# Mutations in a nanobody against a Hyphomicrobium DUF4143 protein

The target was a DUF4143 domain-containing protein from Hyphomicrobium, possibly a single domain of the full protein. The binder was a 115-residue nanobody (VHH), numbered sequentially rather than by an antibody scheme.

Target sequence: MTLLMREIMVALTGKRFPLEDEKATQSAIWDVFRFQTVYGASREVRVAGGIIDFLIDDVGIEVKIKGQAASIMRQLRAYADEPAISGLILVTSKPVALGPTIGGKPVAVFDMARAWL

Starting nanobody: QVQLQESGGGLVQAGGSLRLSCAVSGITISTITMYWYRQAPGKQRELVAIITTKGPTLYADSAKGRFTISRDNTKNTVYLQMDNLKPEDTAVYYCNASRLRLNYWGQGTQVTVSS

This is the structural model for those sequences.
């Protein structure tokens, strides 16, 4: 996990995000990035593989509340093909087991449910 | 102090080209994410282009294929080459340097594209 990825994970830690509504979750995370802790975030950025929810420098951040692990993995691998992305963070409300890399790029999971306890 | 100064704006006919410059002092541009934004009257500021610290670039859909962001690390300057300009490209263009808690803006340069 890169230093920037760690800093982003710290910025999200201890904050309670909605767990059931992906759009509400994205808006709450955006508030953290824009106004409270982290500058230089962009949202809904077109990259290889589609539109990623957030980008901070070369770290892509994707919010997934629902969906099967295989579908999530396919999406993350598609984002890993983007030359502008050097690392990925999956923000999720469910336990998801990912290896330490996807497409040779570091990946981390942020479990939103932990902040509720 | 960190300063960003845009230049190179002006009036241009549709189909024409402009190159914007953003001269940066007080911070090394290869250490921070550099952006171009634009804001037309009555509209929200919108992202145009990104150059990441490692060098790869990204573009808004409206700019892709027509605009090119680049940087010259020896001059500490970021550029936006704008080709095939359209009247809807008329806006104030802003250079932005941001990373985590750092956020620096230039004052903007006007681009006006006449039909």

The site on the target comprised helical residues Leu4 and Glu7, loop residues Thr37 to Gly40, strand residues including Arg46 and Val47, the acidic pair Asp57 and Asp58, and a loop from Glu82 to Ser86. All structures and binding outcomes were computed, not measured. Each round tested one nanobody mutation against the best design so far.

## Round 1: L100Y

Leu100, in the nanobody's CDR3, lay against target Leu4, Glu7 and Val38. The short version for L100Y was better predicted binding, and it was carried forward. Tyr100 kept those contacts and added hydrogen bonds to the backbones of target Glu7 and Tyr39, while nanobody Lys64 came near the like-charged target Arg46. The ring may have fitted this largely nonpolar patch more snugly.

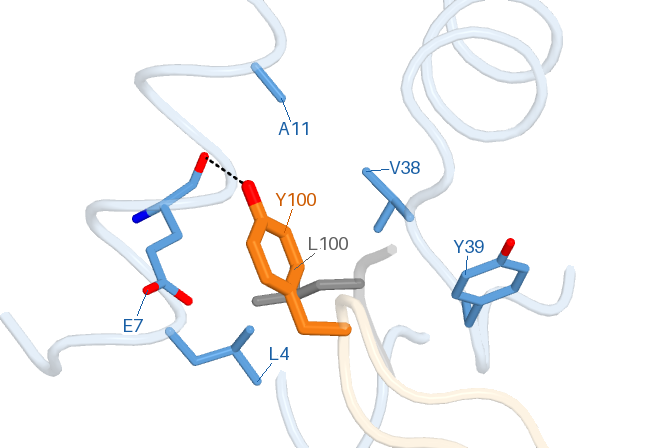
L100Y beside target Leu4, Glu7, Val38 and Tyr39, with the old side chain gray, the new one orange and target residues blue. Throughout, dashed lines are the polar contacts of just the one model drawn; the text goes by what most predictions agree on, which may be fewer bonds.

## Round 2: T52I

Thr52, in CDR2, only grazed target Asp57 and Ala84. T52I was a large loss for predicted binding. No reliable binding arrangement emerged. Isoleucine is bulkier and lacks a hydroxyl, which may have suited the acidic surroundings poorly.

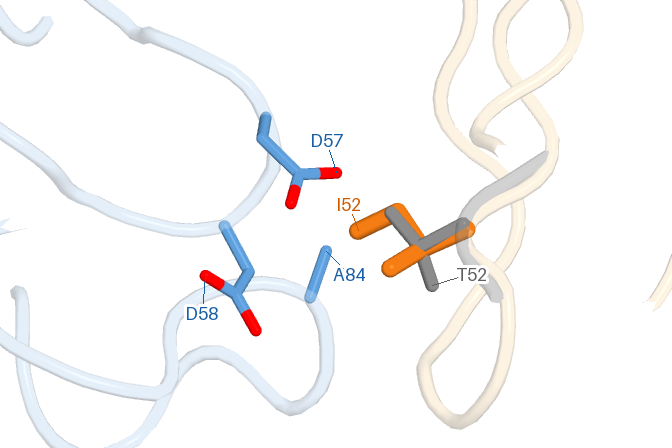
T52I overlaid on the earlier pose, with target Asp57, Asp58 and Ala84.

## Round 3: T33I

Thr33, in CDR1, rested against target Asp57 and hydrogen-bonded to it. For T33I, the predicted verdict was strongly unfavorable. The complex could not be modelled with confidence, possibly because the larger hydrophobic side chain crowded the aspartate.

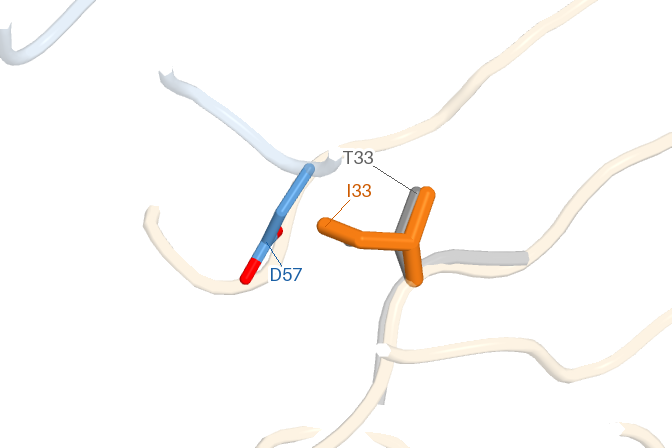
T33I overlaid near target Asp57.

## Round 4: T33A

The same Thr33, with its contact and hydrogen bond to target Asp57, was changed to alanine. With T33A introduced, the predicted verdict was improvement, and the mutation was kept. Ala33 still touched Asp57 without the hydrogen bond, and nanobody Lys64 no longer approached target Arg46. Together with T33I, this suggested that small size mattered more here than a hydroxyl.

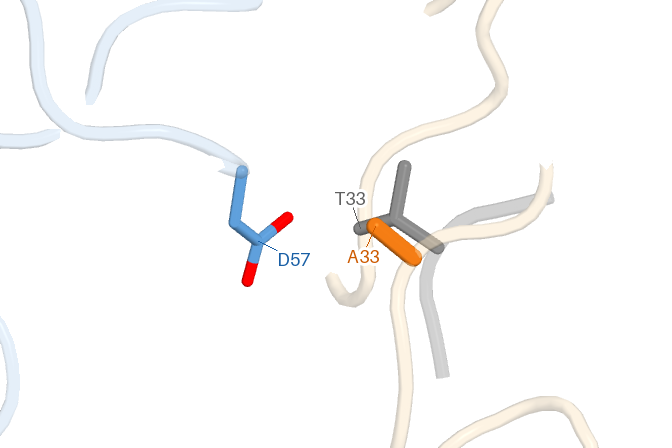
T33A beside target Asp57.

## Round 5: R101H

Arg101, in CDR3, formed hydrogen bonds with target Thr37 and the backbone of Gln36. The short version for R101H was little predicted change, so arginine stayed. His101 merely brushed target Thr37 and Tyr39. The lost bonds had apparently contributed little, as is common when water can replace a polar partner.

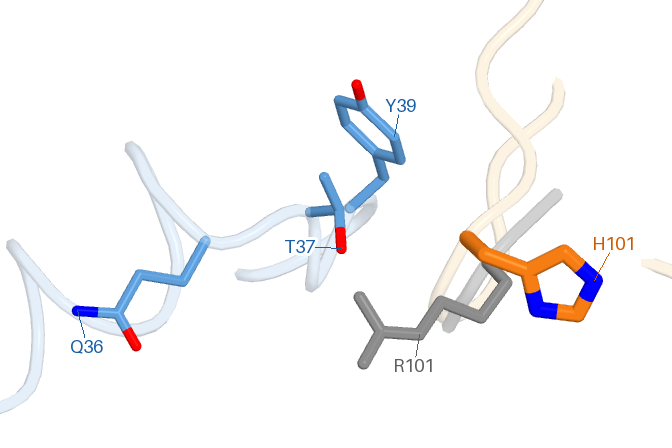
R101H with target Gln36, Thr37 and Tyr39.

## Round 6: P56G

Pro56, in CDR2, sat against target Pro83 and Ala84. P56G was a loss for predicted binding and was dropped. Gly56 retained only a faint contact with Ala84. Elsewhere, nanobody Thr53 gained contact with target Asp57, and Arg101 lost its bond to target Thr37. Removing the proline ring probably cost both nonpolar contact and loop rigidity.

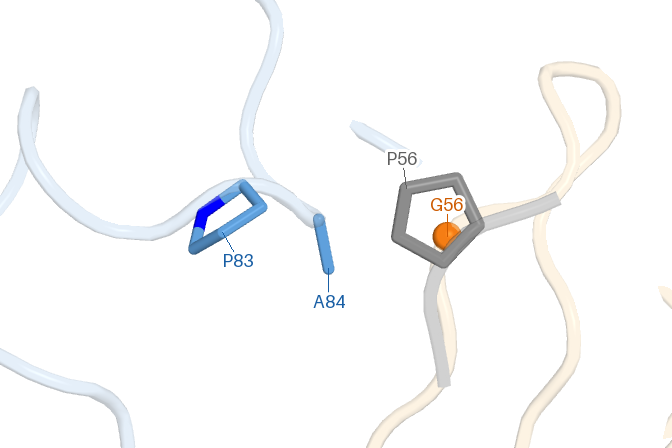
P56G beside target Pro83 and Ala84.

## Round 7: K54D

Lys54, in CDR2, touched target Ser86 and had formed a salt bridge with Asp58 in the starting design. For K54D, the computed verdict was strongly unfavorable. The variant had no dependable pose. Placing a negative charge near target Asp57 and Asp58 probably caused repulsion.

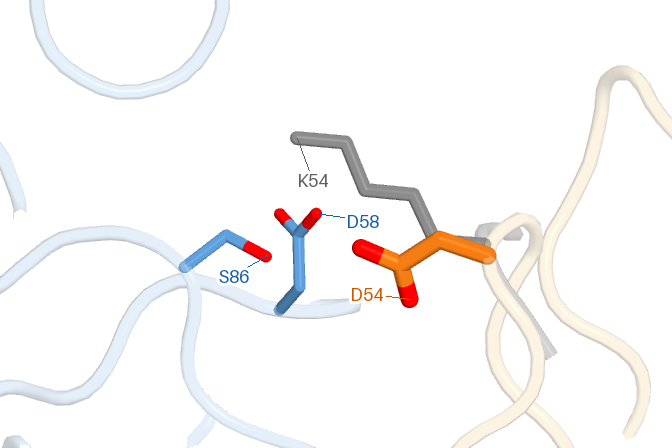
K54D overlaid on the earlier pose, with target Asp58 and Ser86.

## Round 8: S98A

Ser98, in CDR3, lay against target Tyr39. With S98A introduced, binding was predicted to improve, and this became the best design so far. Ala98 kept the contact, although nanobody Arg101 lost its hydrogen bond to target Thr37. A methyl group may have suited the aromatic neighbor better than a hydroxyl, which is costly to bury without a partner.

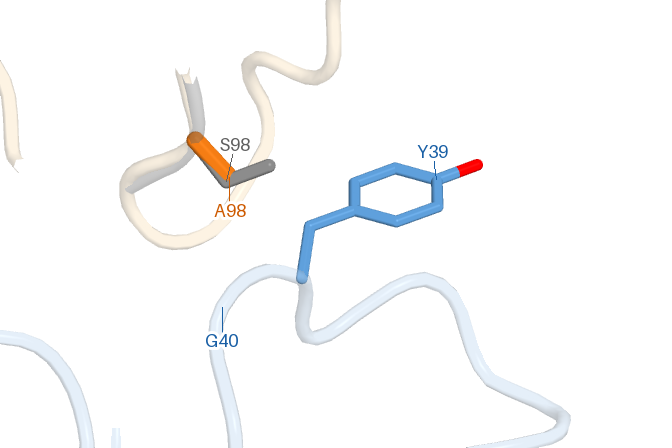
S98A beside target Tyr39 and Gly40.

## Round 9: Y100I

Tyr100 now contacted target Glu7 and Val38 and shared a backbone-to-backbone hydrogen bond with Tyr39. The short version for Y100I was about the same predicted binding, and tyrosine was retained. Ile100 touched target Leu4, Glu7 and Val38 but lacked the hydrogen bond, suggesting that a well-fitting hydrophobic side chain was sufficient. The contacts did not explain why isoleucine matched tyrosine when leucine had not.

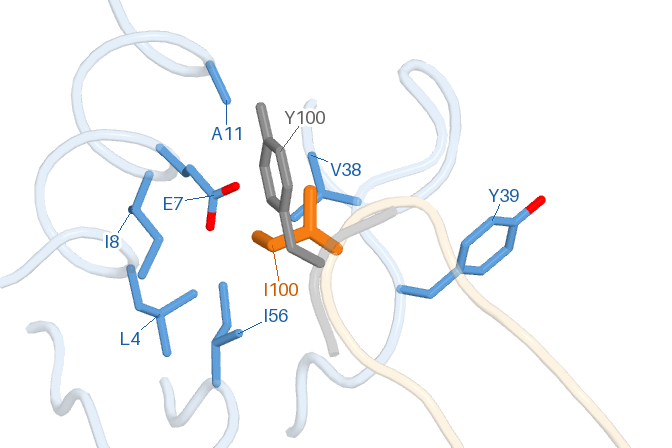
Y100I with target Leu4, Glu7, Val38 and Tyr39.

## Round 10: N103P

Asn103, in CDR3, rested on target Tyr39. N103P was a severe loss for predicted binding. No credible complex was obtained. Proline restricts the backbone and removes its amide hydrogen, so it may have distorted the loop that met Tyr39.

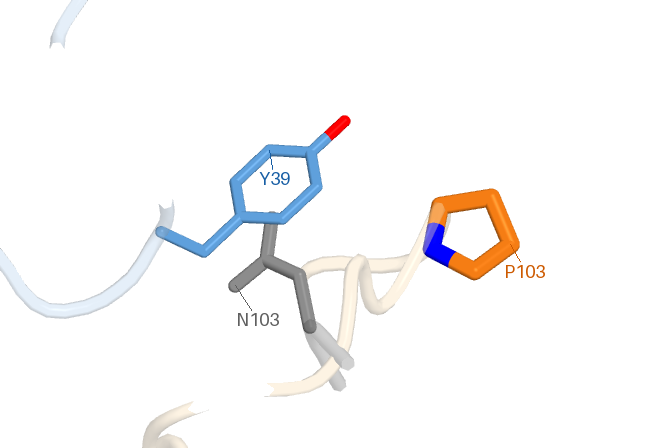
N103P overlaid on the earlier pose, with target Tyr39.

## Round 11: Y100R

Arginine replaced Tyr100, which touched target Glu7 and Val38 and bonded to the Tyr39 backbone. For Y100R, the predicted verdict was unfavorable, so tyrosine stayed. Arg100 formed a salt bridge with Glu7 and kept the backbone bond but lost Val38, while nanobody Lys54 lost contact with target Ser86. The new charge pair apparently did not make up for the hydrophobic contact.

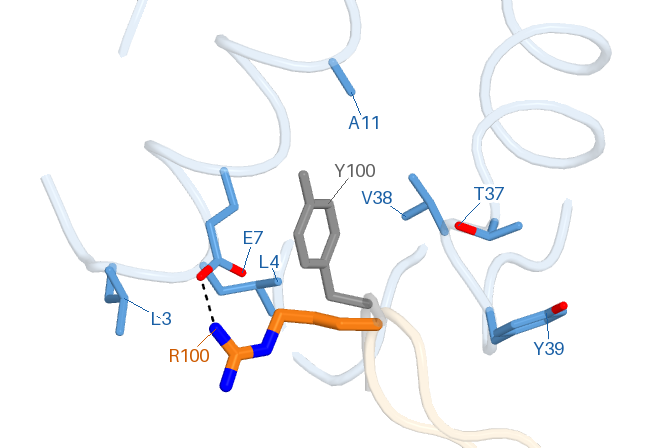
Y100R with target Leu4, Glu7, Val38 and Tyr39.

## Round 12: Y35R

Tyr35, in CDR1, lay over target Gly40 and hydrogen-bonded to its backbone. With Y35R introduced, the predicted verdict was marked impairment. Arg35 kept both interactions and added a hydrogen bond to target Ser42. Elsewhere, contact with target Asp57 passed from nanobody Thr52 to Thr53, Leu58 reached target Glu82, and Tyr100 lost its backbone bond to target Tyr39. A flat ring may have seated the nanobody on the glycine better than a flexible, charged chain.

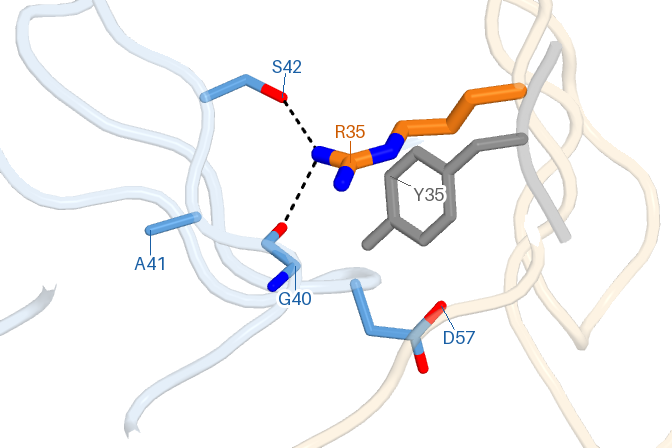
Y35R with target Gly40, Ala41, Ser42 and Asp57.

## Round 13: L102R

Leu102, in CDR3, made only slight contact with target Tyr39. The short version for L102R was essentially no predicted change, and it was not adopted. Arg102 remained just as peripheral, while nanobody Arg99 gained a contact with target Asp57. The side chain at 102 probably faced mostly solvent.

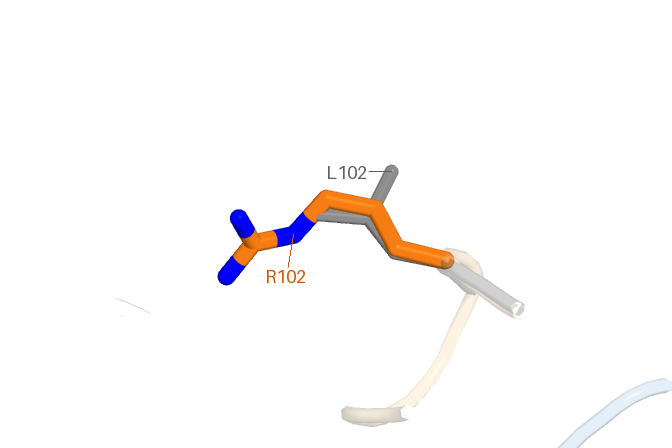
L102R, with no target residue close enough to be drawn.

## Round 14: Y100D

Aspartate replaced Tyr100, the residue that met target Glu7, Val38 and the Tyr39 backbone. Y100D was a large loss for predicted binding. Asp100 gave up all three and only skimmed target Thr37, while nanobody Thr52 and Lys54 lost contact with target Asp58 and Ser86, respectively. A short acidic side chain probably could not cover the nonpolar patch and was repelled by Glu7.

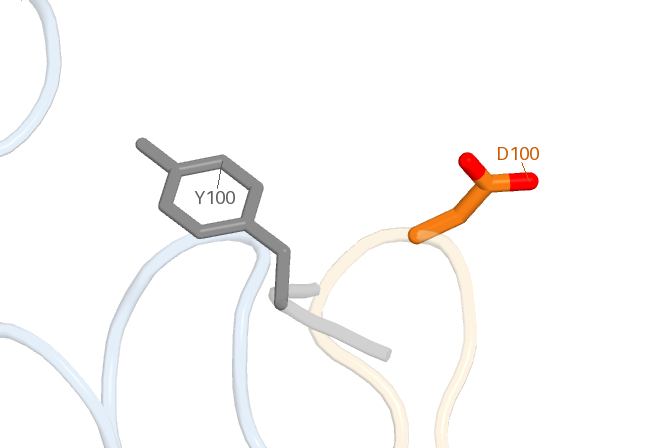
Y100D with the earlier nanobody laid onto the new pose and no target residue close enough to be drawn.

## Round 15: K54R

Lys54, in contact with target Ser86, was changed to arginine. For K54R, the predicted verdict was neutral, and lysine was kept. Arg54 formed a salt bridge with target Asp58 and a hydrogen bond with Ser86. In light of K54D, a compatible charge seemed to matter more than these particular bonds.

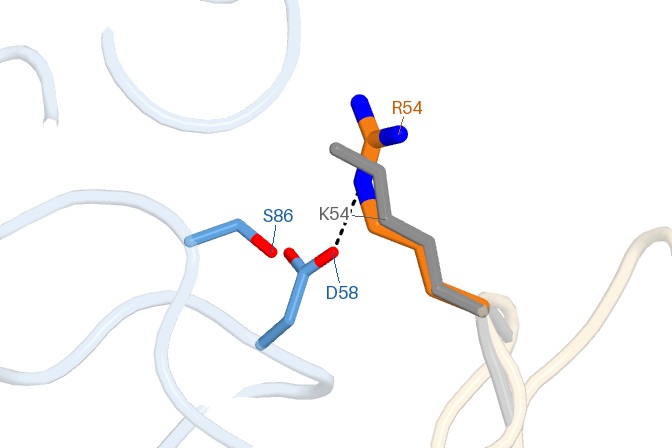
K54R beside target Asp58 and Ser86.

## Round 16: A33E

Ala33 sat directly against target Asp57. With A33E introduced, binding was predicted to be far worse. The nanobody could not be placed reliably. Glutamate probably both crowded this tight position and repelled the aspartate.

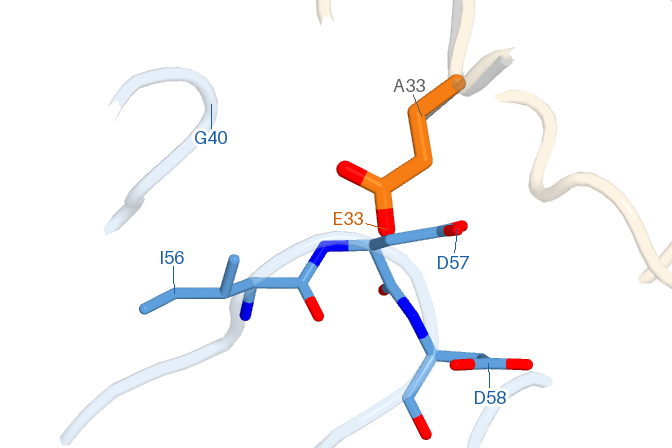
A33E overlaid on the earlier pose, with target Gly40, Ile56, Asp57 and Asp58.

## Round 17: L58Y

Nanobody Leu58, in CDR2, nestled against target Val47 and Ala84. The short version for L58Y was much worse predicted binding. The model gave no trustworthy pose. Tyrosine may have been too large or too polar for this small hydrophobic patch.

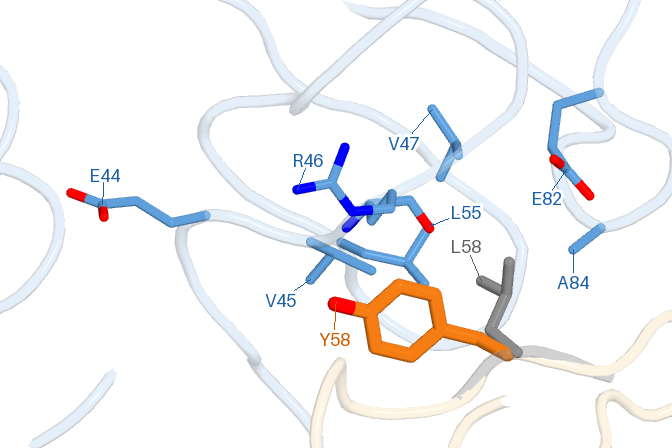
L58Y overlaid on the earlier pose, with target Val45, Val47, Leu55, Glu82 and Ala84.

## Round 18: L58F

Phenylalanine replaced the same Leu58 against target Val47 and Ala84. L58F was a large loss for predicted binding, again leaving the pose uncertain. Because phenylalanine lacks tyrosine's hydroxyl, the bulk and shape of the ring were the likelier problem in both variants.

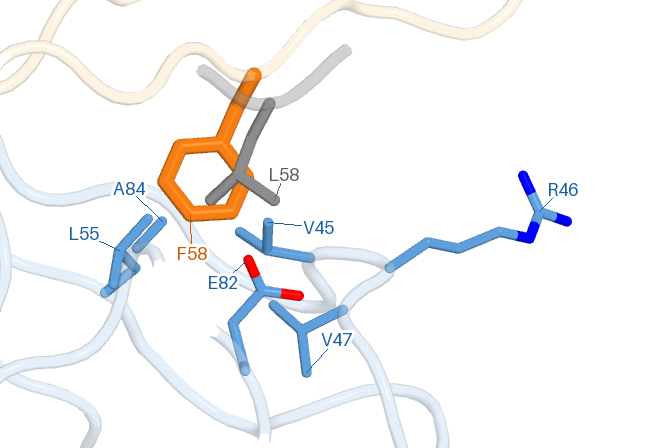
L58F overlaid near target Val45, Val47, Leu55, Glu82 and Ala84.

## The resulting design

The best design overall carried T33A, S98A and L100Y. It was predicted to bind far better than the starting nanobody, and its interface was modelled with confidence.

Final nanobody: QVQLQESGGGLVQAGGSLRLSCAVSGITISTIAMYWYRQAPGKQRELVAIITTKGPTLYADSAKGRFTISRDNTKNTVYLQMDNLKPEDTAVYYCNAARYRLNYWGQGTQVTVSS

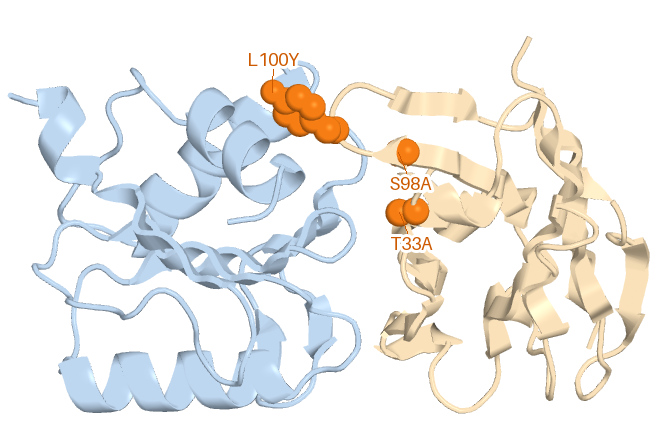
The final complex, with the target pale blue, the nanobody pale orange and side chains that differ from the start shown as orange spheres.

## What the target wants from a binder

Around target Asp57 and Asp58, the predictions favored a small side chain at nanobody position 33, threonine over isoleucine at 52, and lysine or arginine at 54. Nanobody Thr53 hydrogen-bonded to Asp57 and Arg99 formed a salt bridge with it, while framework Asp61 paired with target Arg46, although none of these three positions was varied.

On the less polar surfaces, the predictions favored close fit. They preferred nanobody Tyr35 over target Gly40, Pro56 against target Pro83 and Ala84, and Leu58 against target Val47 and Ala84. In CDR3, they favored alanine at 98 beside target Tyr39, and tyrosine or isoleucine at 100 against target Glu7 and Val38. Nanobody positions 101 and 102 tolerated the one substitution tried at each.

The predictions disfavored acidic residues at nanobody positions 33, 54 and 100, extra bulk at 33 and 52, aromatic rings at 58, arginine at 35 and 100, glycine at 56 and proline at 103. An added hydrogen bond or salt bridge did not by itself ensure better predicted binding, and side-chain size and nonpolar fit appeared to be the more useful guides.